Mutations in a minibinder directed at a sensor of ECF-type sigma factor

The binder covers a mostly helical surface of its target, a sensor of ECF-type sigma factor, where exposed leucine and aromatic side chains lie among many lysines and arginines. All structures and effects on binding described here come from predicted complexes and their interface scores, not from measurement.

Target sequence: MNKLVIILFLLAATVQAQDGKHEKIKAWKTAYITEKLSLTSSEAEKFWPIYNNFDEKFHELRKKERTEIFHKLRNGLENLSDAEANELIDKNLSIETSELELRKQLTAELRKVLSPKKIITLKKAENDFKRELLDRYRHGKGEKGEKGPKGPK

Starting binder, 94 residues: DEEENELIVEYFVDFIEENDPQDVAILLNKGGNPGDFEEMKKVLSLVKKHIEFKGDLKYILNKAIEKLKSSDYDEKVKKIYISIYKKVIKILDE

The predicted pose of the binder on its target:
């Protein structure tokens, strides 16, 4: 019970934070990808609900990889039994399989909406957005960062 | 905020994991003198405050260092990229 309450609290905080403070980054990503794929208004209206649904699933899969694979491997292999190592091998294969399946499903949905050339461009646009966000953060965010007594404690 | 900061940290870790050493080095050295990471120190400070992402990044960097040691890169190039990754790890441990 206590673990369930803690998990629900963390999930609620994450959702609230993403909706409240996350919206500027989401709007920037939306504008960036819409421009890079040259989406028309009609394409964007259909694309974004599809993309956002799958993006949530990819995010959860990456979170699973960090918690179930990276966390267990941080201390090296000498602390793992053969049974634990086999479990990690299976989990990693399952994660890779799920990621490929999600990419296939997303591609199938996007073919209904976008030309193939726009679909091919999507992965590069996503990576370029990460780079642009990080570049903007280091040049602009620092000036508006911690001010006055509200700094971290 | 804090929620925006966590997303910045997540994107930073993801970028380092998903990109070749050359692109990572370009990101880390952008906006300052090569190797001093002045502008990236702001992002690295955020990573240090997020203990689980810090651990993940250190794991990713150590794995990337081992991959570089066994790669076909020129020896001088290997040393440069390994040095950059080790410097990030050192900053995270400060």
């Amino acid at each position: 019970m206590n673990k369930l309450v803690i998990i629900l609290f963390l999930l609620a905080a994450t959702v609230q934070a993403q909706d409240g403070k996350h919206e500027k980054i989401k709007a920037w990503k939306t504008a960036y990808i819409t421009e890079k794929l040259s989406l028309t208004s009609s394409e964007a209206e259909k694309f974004w609900p599809i993309y956002n649904n799958f993006d949530e699933k990819f995010h959860e899969l990456r979170k699973k990889e960090r918690t179930e694979i990276f966390h267990k491997l941080r201390n090296g292999l000498e602390n793992l039994s053969d049974a634990e190592a086999n479990e990690l091998i299976d989990k990693n294969l399952s994660i890779e399989t799920s990621e490929l399946e999600l990419r296939k499903q997303l591609t199938a949905e996007l073919r209904k909406v976008l030309s193939p050339k726009k679909i091919i461009t999507l992965k590069k646009a996503e990576n370029d957005f990460k780079r642009e966000l990080l570049d903007r953060y280091r040049h602009g965010k620092g000036e508006k960062g911690e001010k006055g007594p509200k700094g971290p404690k | 905020d804090e929620e925006e900061n966590e997303l910045i940290v997540e994107y930073f870790v993801d970028f380092i994991e998903e990109n070749d050493p050359q692109d990572v080095a370009i990101l880390l050295n952008k906006g300052g003198n090569p190797g001093d990471f002045e502008e990236m120190k702001k992002v690295l400070s955020l990573v240090k405050k997020h203990i689980e992402f810090k651990g993940d990044l250190k794991y990713i960097l150590n794995k990337a260092i081992e991959k570089l040691k066994s790669s076909d890169y020129d020896e001088k190039v290997k040393k440069i990229y390994i040095s950059i990754y080790k410097k990030v790890i050192k900053i995270l441990d400060e």

In the starting model, binder helix 1 runs from target K21 and I25 across target K130, L133 and L134. Binder helices 2 and 3 gather around target L134, Y137 and R138, while helix 4 covers target R66, F70 and R74. Each trial mutates the reference, meaning the best design so far, and is compared with it. Residues belong to the binder unless marked as the target's.

Trial 1. The mutation is Y to W at position 11 in helix 1, where tyrosine rests against target F129, K130 and L133. It is predicted to be strongly deleterious. The variant cannot be placed reliably on the target, perhaps because the larger indole does not fit the space the tyrosine occupies.

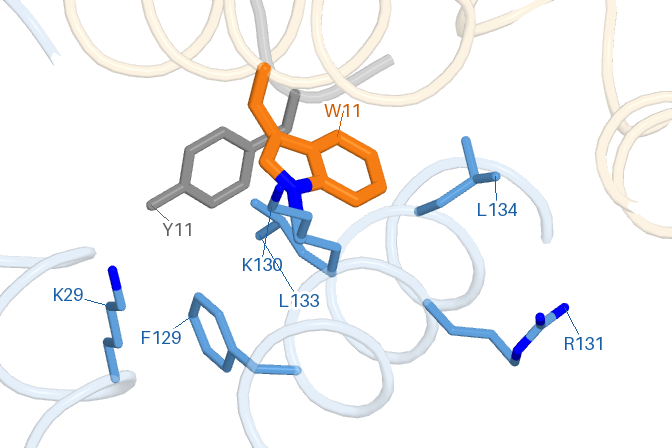
Y to W at position 11 near target F129, K130 and L133, with the old side chain gray, the new one orange and target residues blue. The close-ups each come from a single predicted structure, whose polar contacts are dashed; only those that persist from model to model count as bonds in the text.

Trial 2. E to H at position 17 and E to Q at position 18, in helix 1, accompany E to I at position 39 in helix 3. E17 forms a salt bridge with target R62 near target E65 and F70, E18 pairs with target K130, and E39 touches target R138. Predicted affinity is much lower, and no dependable complex emerges. Removing acidic groups plausibly weakens attraction to this basic surface.

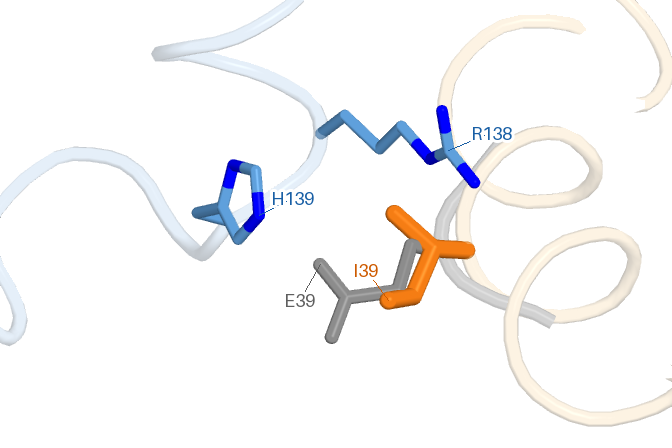
E to I at position 39, with target R138 and H139.

Trial 3. The mutations are F to I at position 15, K to R at position 42 and I to V at position 60, in helices 1, 3 and 4. F15 contacts target R131 and L134, K42 hydrogen-bonds to the backbone of target R138, and I60 meets target F70. This variant is a far poorer predicted binder. Its placement is uncertain, though the smaller side chains at 15 and 60 may leave nonpolar surface uncovered.

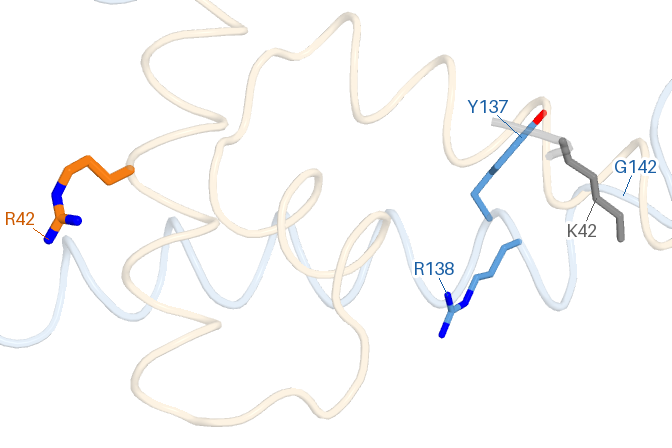
K to R at position 42, overlaid on the reference pose, with target Y137, R138 and G142.

Trial 4. Helix 1 receives E to Q at position 3, F to Y at position 12 and F to M at position 15. E3 lies against target K21, and both phenylalanines touch target L134. By the score, the result is greatly inferior. No binding mode is well defined, so disturbed packing around target L134 is only a possible cause.

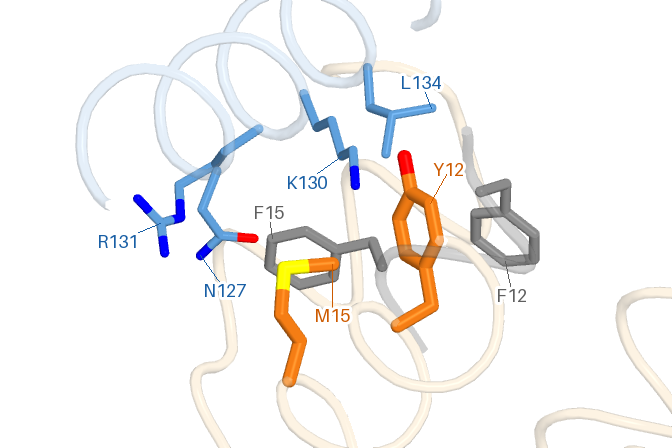
F to Y at position 12 and F to M at position 15, overlaid on the reference pose, with target R131 and L134.

Trial 5. D to E at position 1 alters the terminal residue beside target K21, and L to V at position 46 alters a helix 3 contact with target Y137. The pair is predicted to be highly deleterious, leaving the binder without a reliable position. Valine may be too short to reach the target ring, but its effect is not isolated.

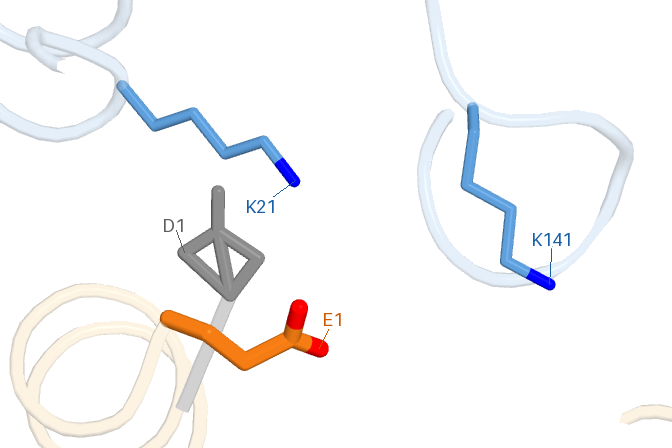
D to E at position 1, with target K21 and K141.

Trial 6. E to W at position 4 is combined with K to I at position 42. E4, in helix 1, touches target I25 and pairs with target K141, while K42 bonds to the backbone of target R138. Predicted affinity is far lower. The complex is unresolved, possibly because neither replacement can reproduce those polar interactions.

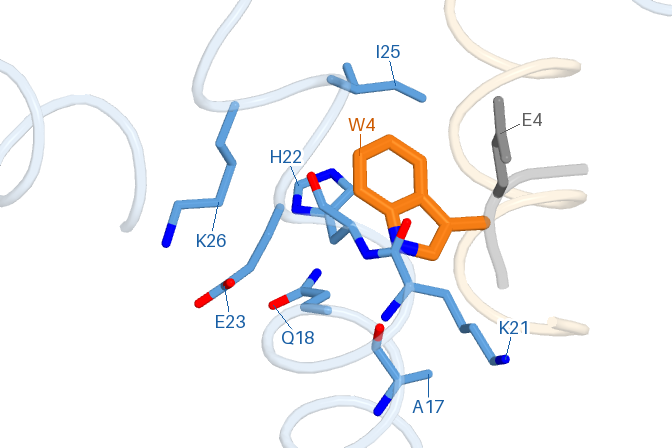
E to W at position 4, overlaid on the reference pose, with target K21, H22 and I25.

Trial 7. N to L at position 19 replaces a loop residue that hydrogen-bonds to target N127. The variant is a poorer predicted binder. It adopts a different pose, in which L19 only grazes target K130. Leucine's side chain cannot hydrogen-bond, which suggests that the amide helps position the binder.

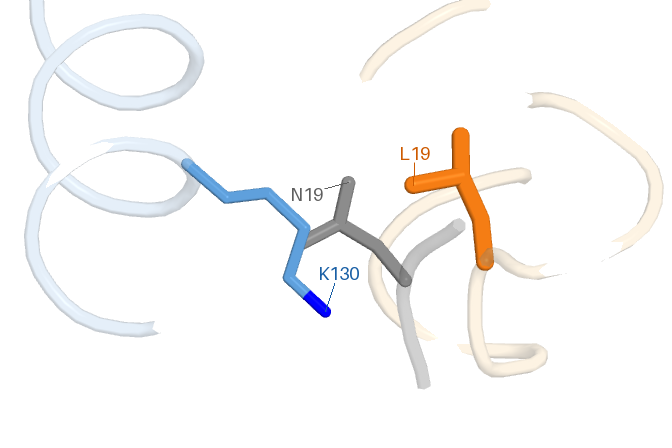
N to L at position 19 near target K130, with the reference binder overlaid on the new pose.

Trial 8. This trial makes D to N at position 1, F to Y at position 15 and, in helix 3, M to N at position 40. D1 adjoins target K21, F15 target R131 and L134, and M40 target R138. The combination is far inferior by the score. Without a trustworthy complex, the contacts cannot show which mutation is responsible.

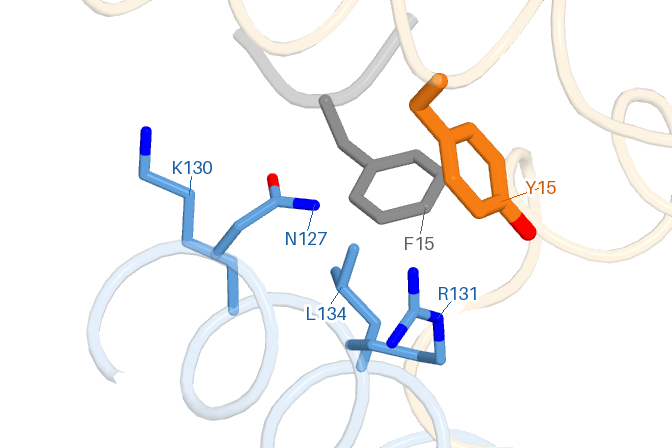
F to Y at position 15, overlaid on the reference pose, with target N127, K130, R131 and L134.

Trial 9. The mutation is L to F at position 27 in helix 2, where leucine touches target L134 and its backbone hydrogen-bonds to target R138. It is predicted to be beneficial and enters the reference. F27 keeps those interactions and also reaches target R131, while E39 gains contact with target H139 and V43 with target R138. The broader ring probably covers more of the target leucine and the aliphatic stems of the flanking arginines.

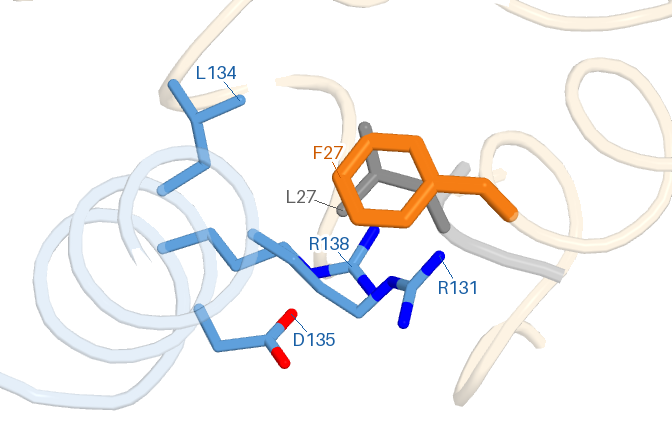
L to F at position 27, with target R131, L134 and R138.

Trial 10. The changes are E to D at position 3, N to S at position 19 and E to Q at position 39. In the current reference, these residues hydrogen-bond to target H22, N127 and H139, respectively. Predicted affinity is lower. Q39 keeps its bond, but D3 merely rests against target Q18 and H22, and target N127 is scarcely reached by S19 and loses contact with F15. The shorter side chains may fail to span the hydrogen-bonding distances.

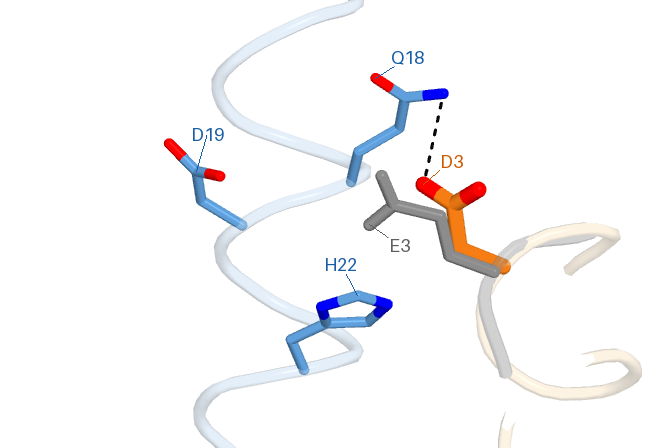
E to D at position 3, with target Q18, D19 and H22.

Trial 11. I to F at position 8 in helix 1 accompanies F to L at position 53 in helix 4. I8 contacts target Y137, and F53 contacts target R66. The variant is a better predicted binder, and both mutations are carried forward. F8 spans target L133, L134 and Y137, L53 still meets target R66, and E4 gains hydrogen bonds to the backbone of target E23 and K24. Fuller coverage of the hydrophobic patch is a plausible reason, although neither mutation is tested alone.

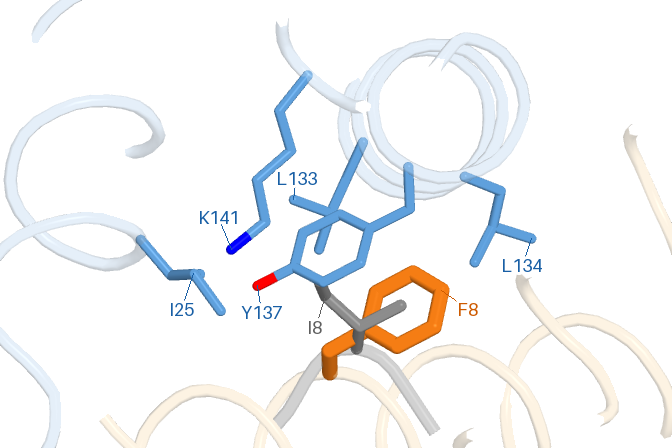
I to F at position 8, with target L133, L134 and Y137.

Trial 12. E to W at position 17 is paired with F to Y at position 27. E17 touches target F70 near the like-charged target E65, and F27 lies across target R131, L134 and R138. Together they are predicted to be strongly deleterious. W17 still meets target F70, but Y27 loses target R131, L7 loses target K26 and F15 loses target K130. Either the added hydroxyl or the bulky indole could disturb the fit.

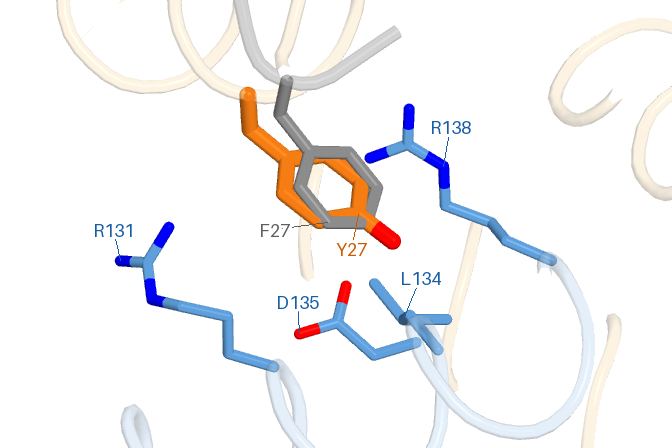
F to Y at position 27, with target R131, L134, D135 and R138.

Trial 13. The mutations are E to I at position 3, L to F at position 7 and D to E at position 56. E3 brushes target H22, and L7 contacts target I25 and K26. D56, in helix 4, sits against target R66 and F70, hydrogen-bonds to target H71 and pairs with target R74. The variant is much inferior by the score and has no settled placement. Larger side chains at 7 or 56 may crowd their sites, even though glutamate preserves the charge.

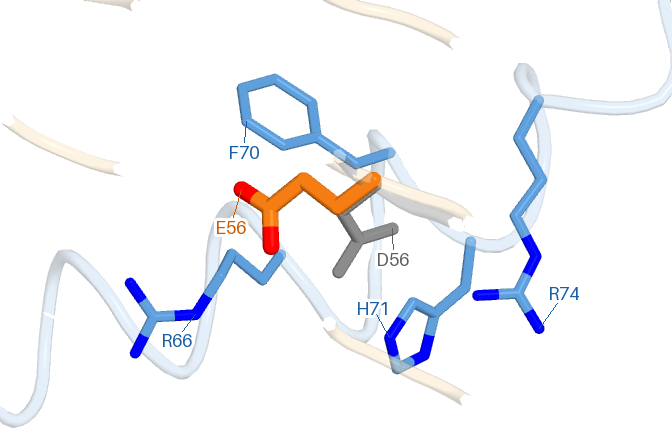
D to E at position 56, overlaid on the reference pose, with target R66, F70, H71 and R74.

Trial 14. L to S at position 7 changes the helix 1 contact with target I25 and K26, and K to H at position 30 changes a loop residue close to the like-charged target R138. Predicted affinity is sharply lower, with no convincing complex. Any relief of repulsion may be outweighed by losing leucine's nonpolar surface.

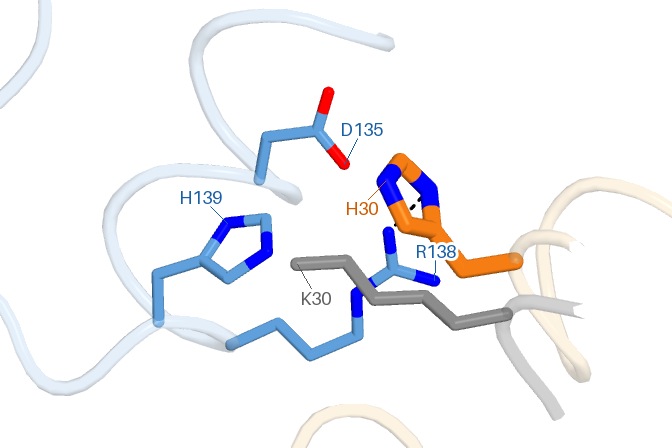
K to H at position 30, with target D135, R138 and H139.

Trial 15. This trial combines V to L at position 13, F to Y at position 15 and V to I at position 43. In helix 1, V13 has no consistent partner and F15 touches target K130, R131 and L134. In helix 3, V43 touches target Y137 and R138. The variant is superior by the score and becomes the reference. Y15 adds a hydrogen bond to target R131 and contact with target N127, I43 reaches target L134, and L13 skims target R66. Y11 also gains a bond to target K29, and K42 to the backbone of target R138. Added packing and hydrogen bonding may both contribute, but Y15 was also present in trial 8, so the accompanying residues evidently matter.

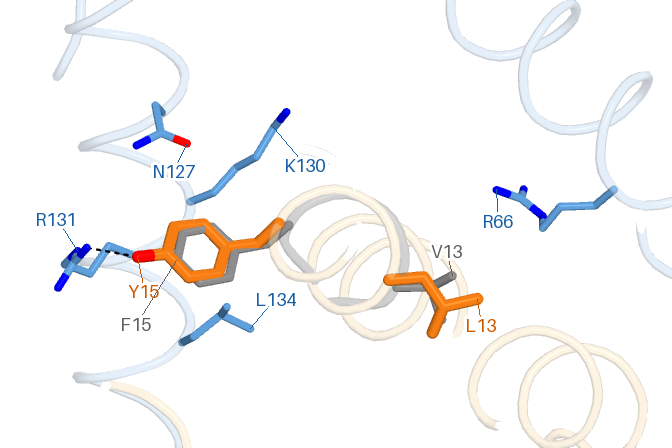
F to Y at position 15 and V to L at position 13, with target R66, N127, K130, R131 and L134.

Trial 16. The changes are F to I at position 8, Y to F at position 11 and, in helix 4, E to T at position 52. F8 covers target L133, L134 and Y137, Y11 bonds to target K29, and E52 touches target H71 and forms a salt bridge with target R74. The result is a much poorer predicted binder. The pose shifts, I8 misses target L134, F11 lacks the hydrogen bond, and T52 keeps only a backbone bond to target R74. D1 and E4 also lose hydrogen bonds, so the cost may be cumulative.

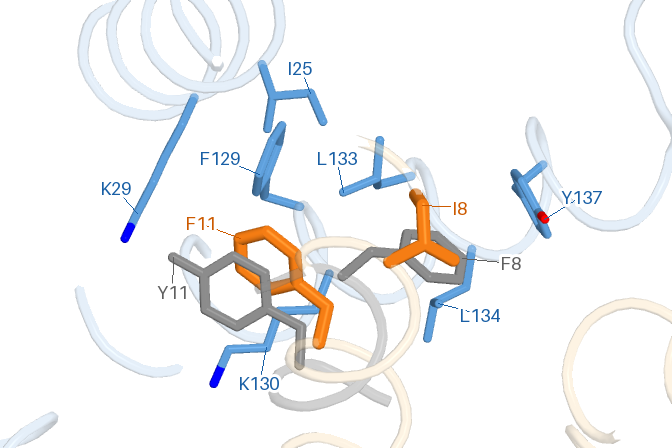
Y to F at position 11 and F to I at position 8, with target K29, L133, L134 and Y137.

Trial 17. E to Y at position 39 accompanies D to I at position 56. E39 hydrogen-bonds to target H139 beside target R138, and D56 makes polar links to target H71 and R74. The pair is predicted to be severely deleterious, and the binding mode becomes uncertain. Losing carboxylates next to target arginines is a likely contributor.

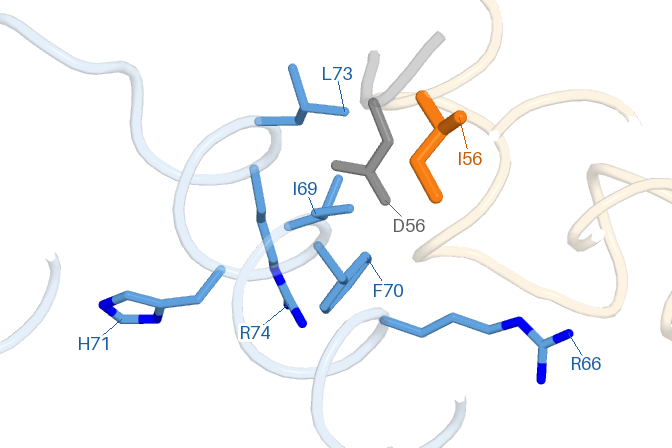
D to I at position 56, with target R66, F70, H71 and R74.

The best design is that of trial 15, which differs from the start by F8, L13, Y15, F27, I43 and L53. Its predicted affinity is much higher than that of the starting binder, and its interface is modelled with confidence.

Final binder: DEEENELFVEYFLDYIEENDPQDVAIFLNKGGNPGDFEEMKKILSLVKKHIELKGDLKYILNKAIEKLKSSDYDEKVKKIYISIYKKVIKILDE

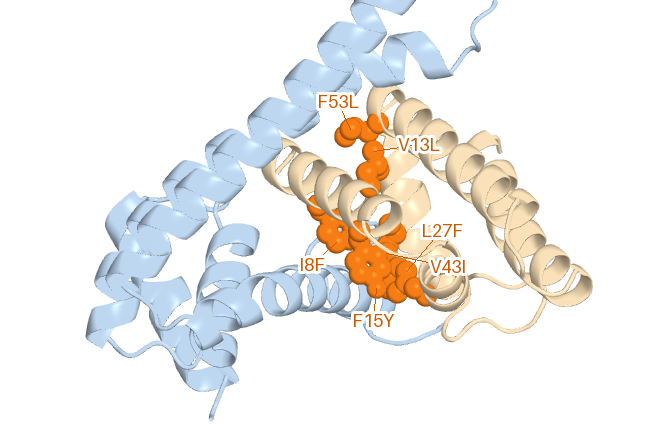
The whole final complex, with the target pale blue, the binder pale orange and side chains that differ from the start as orange spheres.

The predictions favor broad hydrophobic coverage of target L133, L134 and Y137, supplied by aromatic rings at binder positions 8, 11, 12, 15 and 27 and large aliphatic side chains at 43 and 46. Among the retained mutations, only F27 shows its benefit in isolation. Nonpolar L7 covers target I25, while Y59 and I60 cover target F70. Around these patches, the models favor acids at 10, 18, 52 and 56 facing target R66, K130 and R74, and hydrogen bonds from Y11, Y15, N19 and E39 to target K29, R131, N127 and H139, respectively. They disfavor tryptophan at 11 and leucine at 19. Less certainly, since those mutations come in groups, they also disfavor removing interface acids, shrinking the nonpolar side chains at 7, 8, 15 or 46, and adding a hydroxyl at 12 or 27.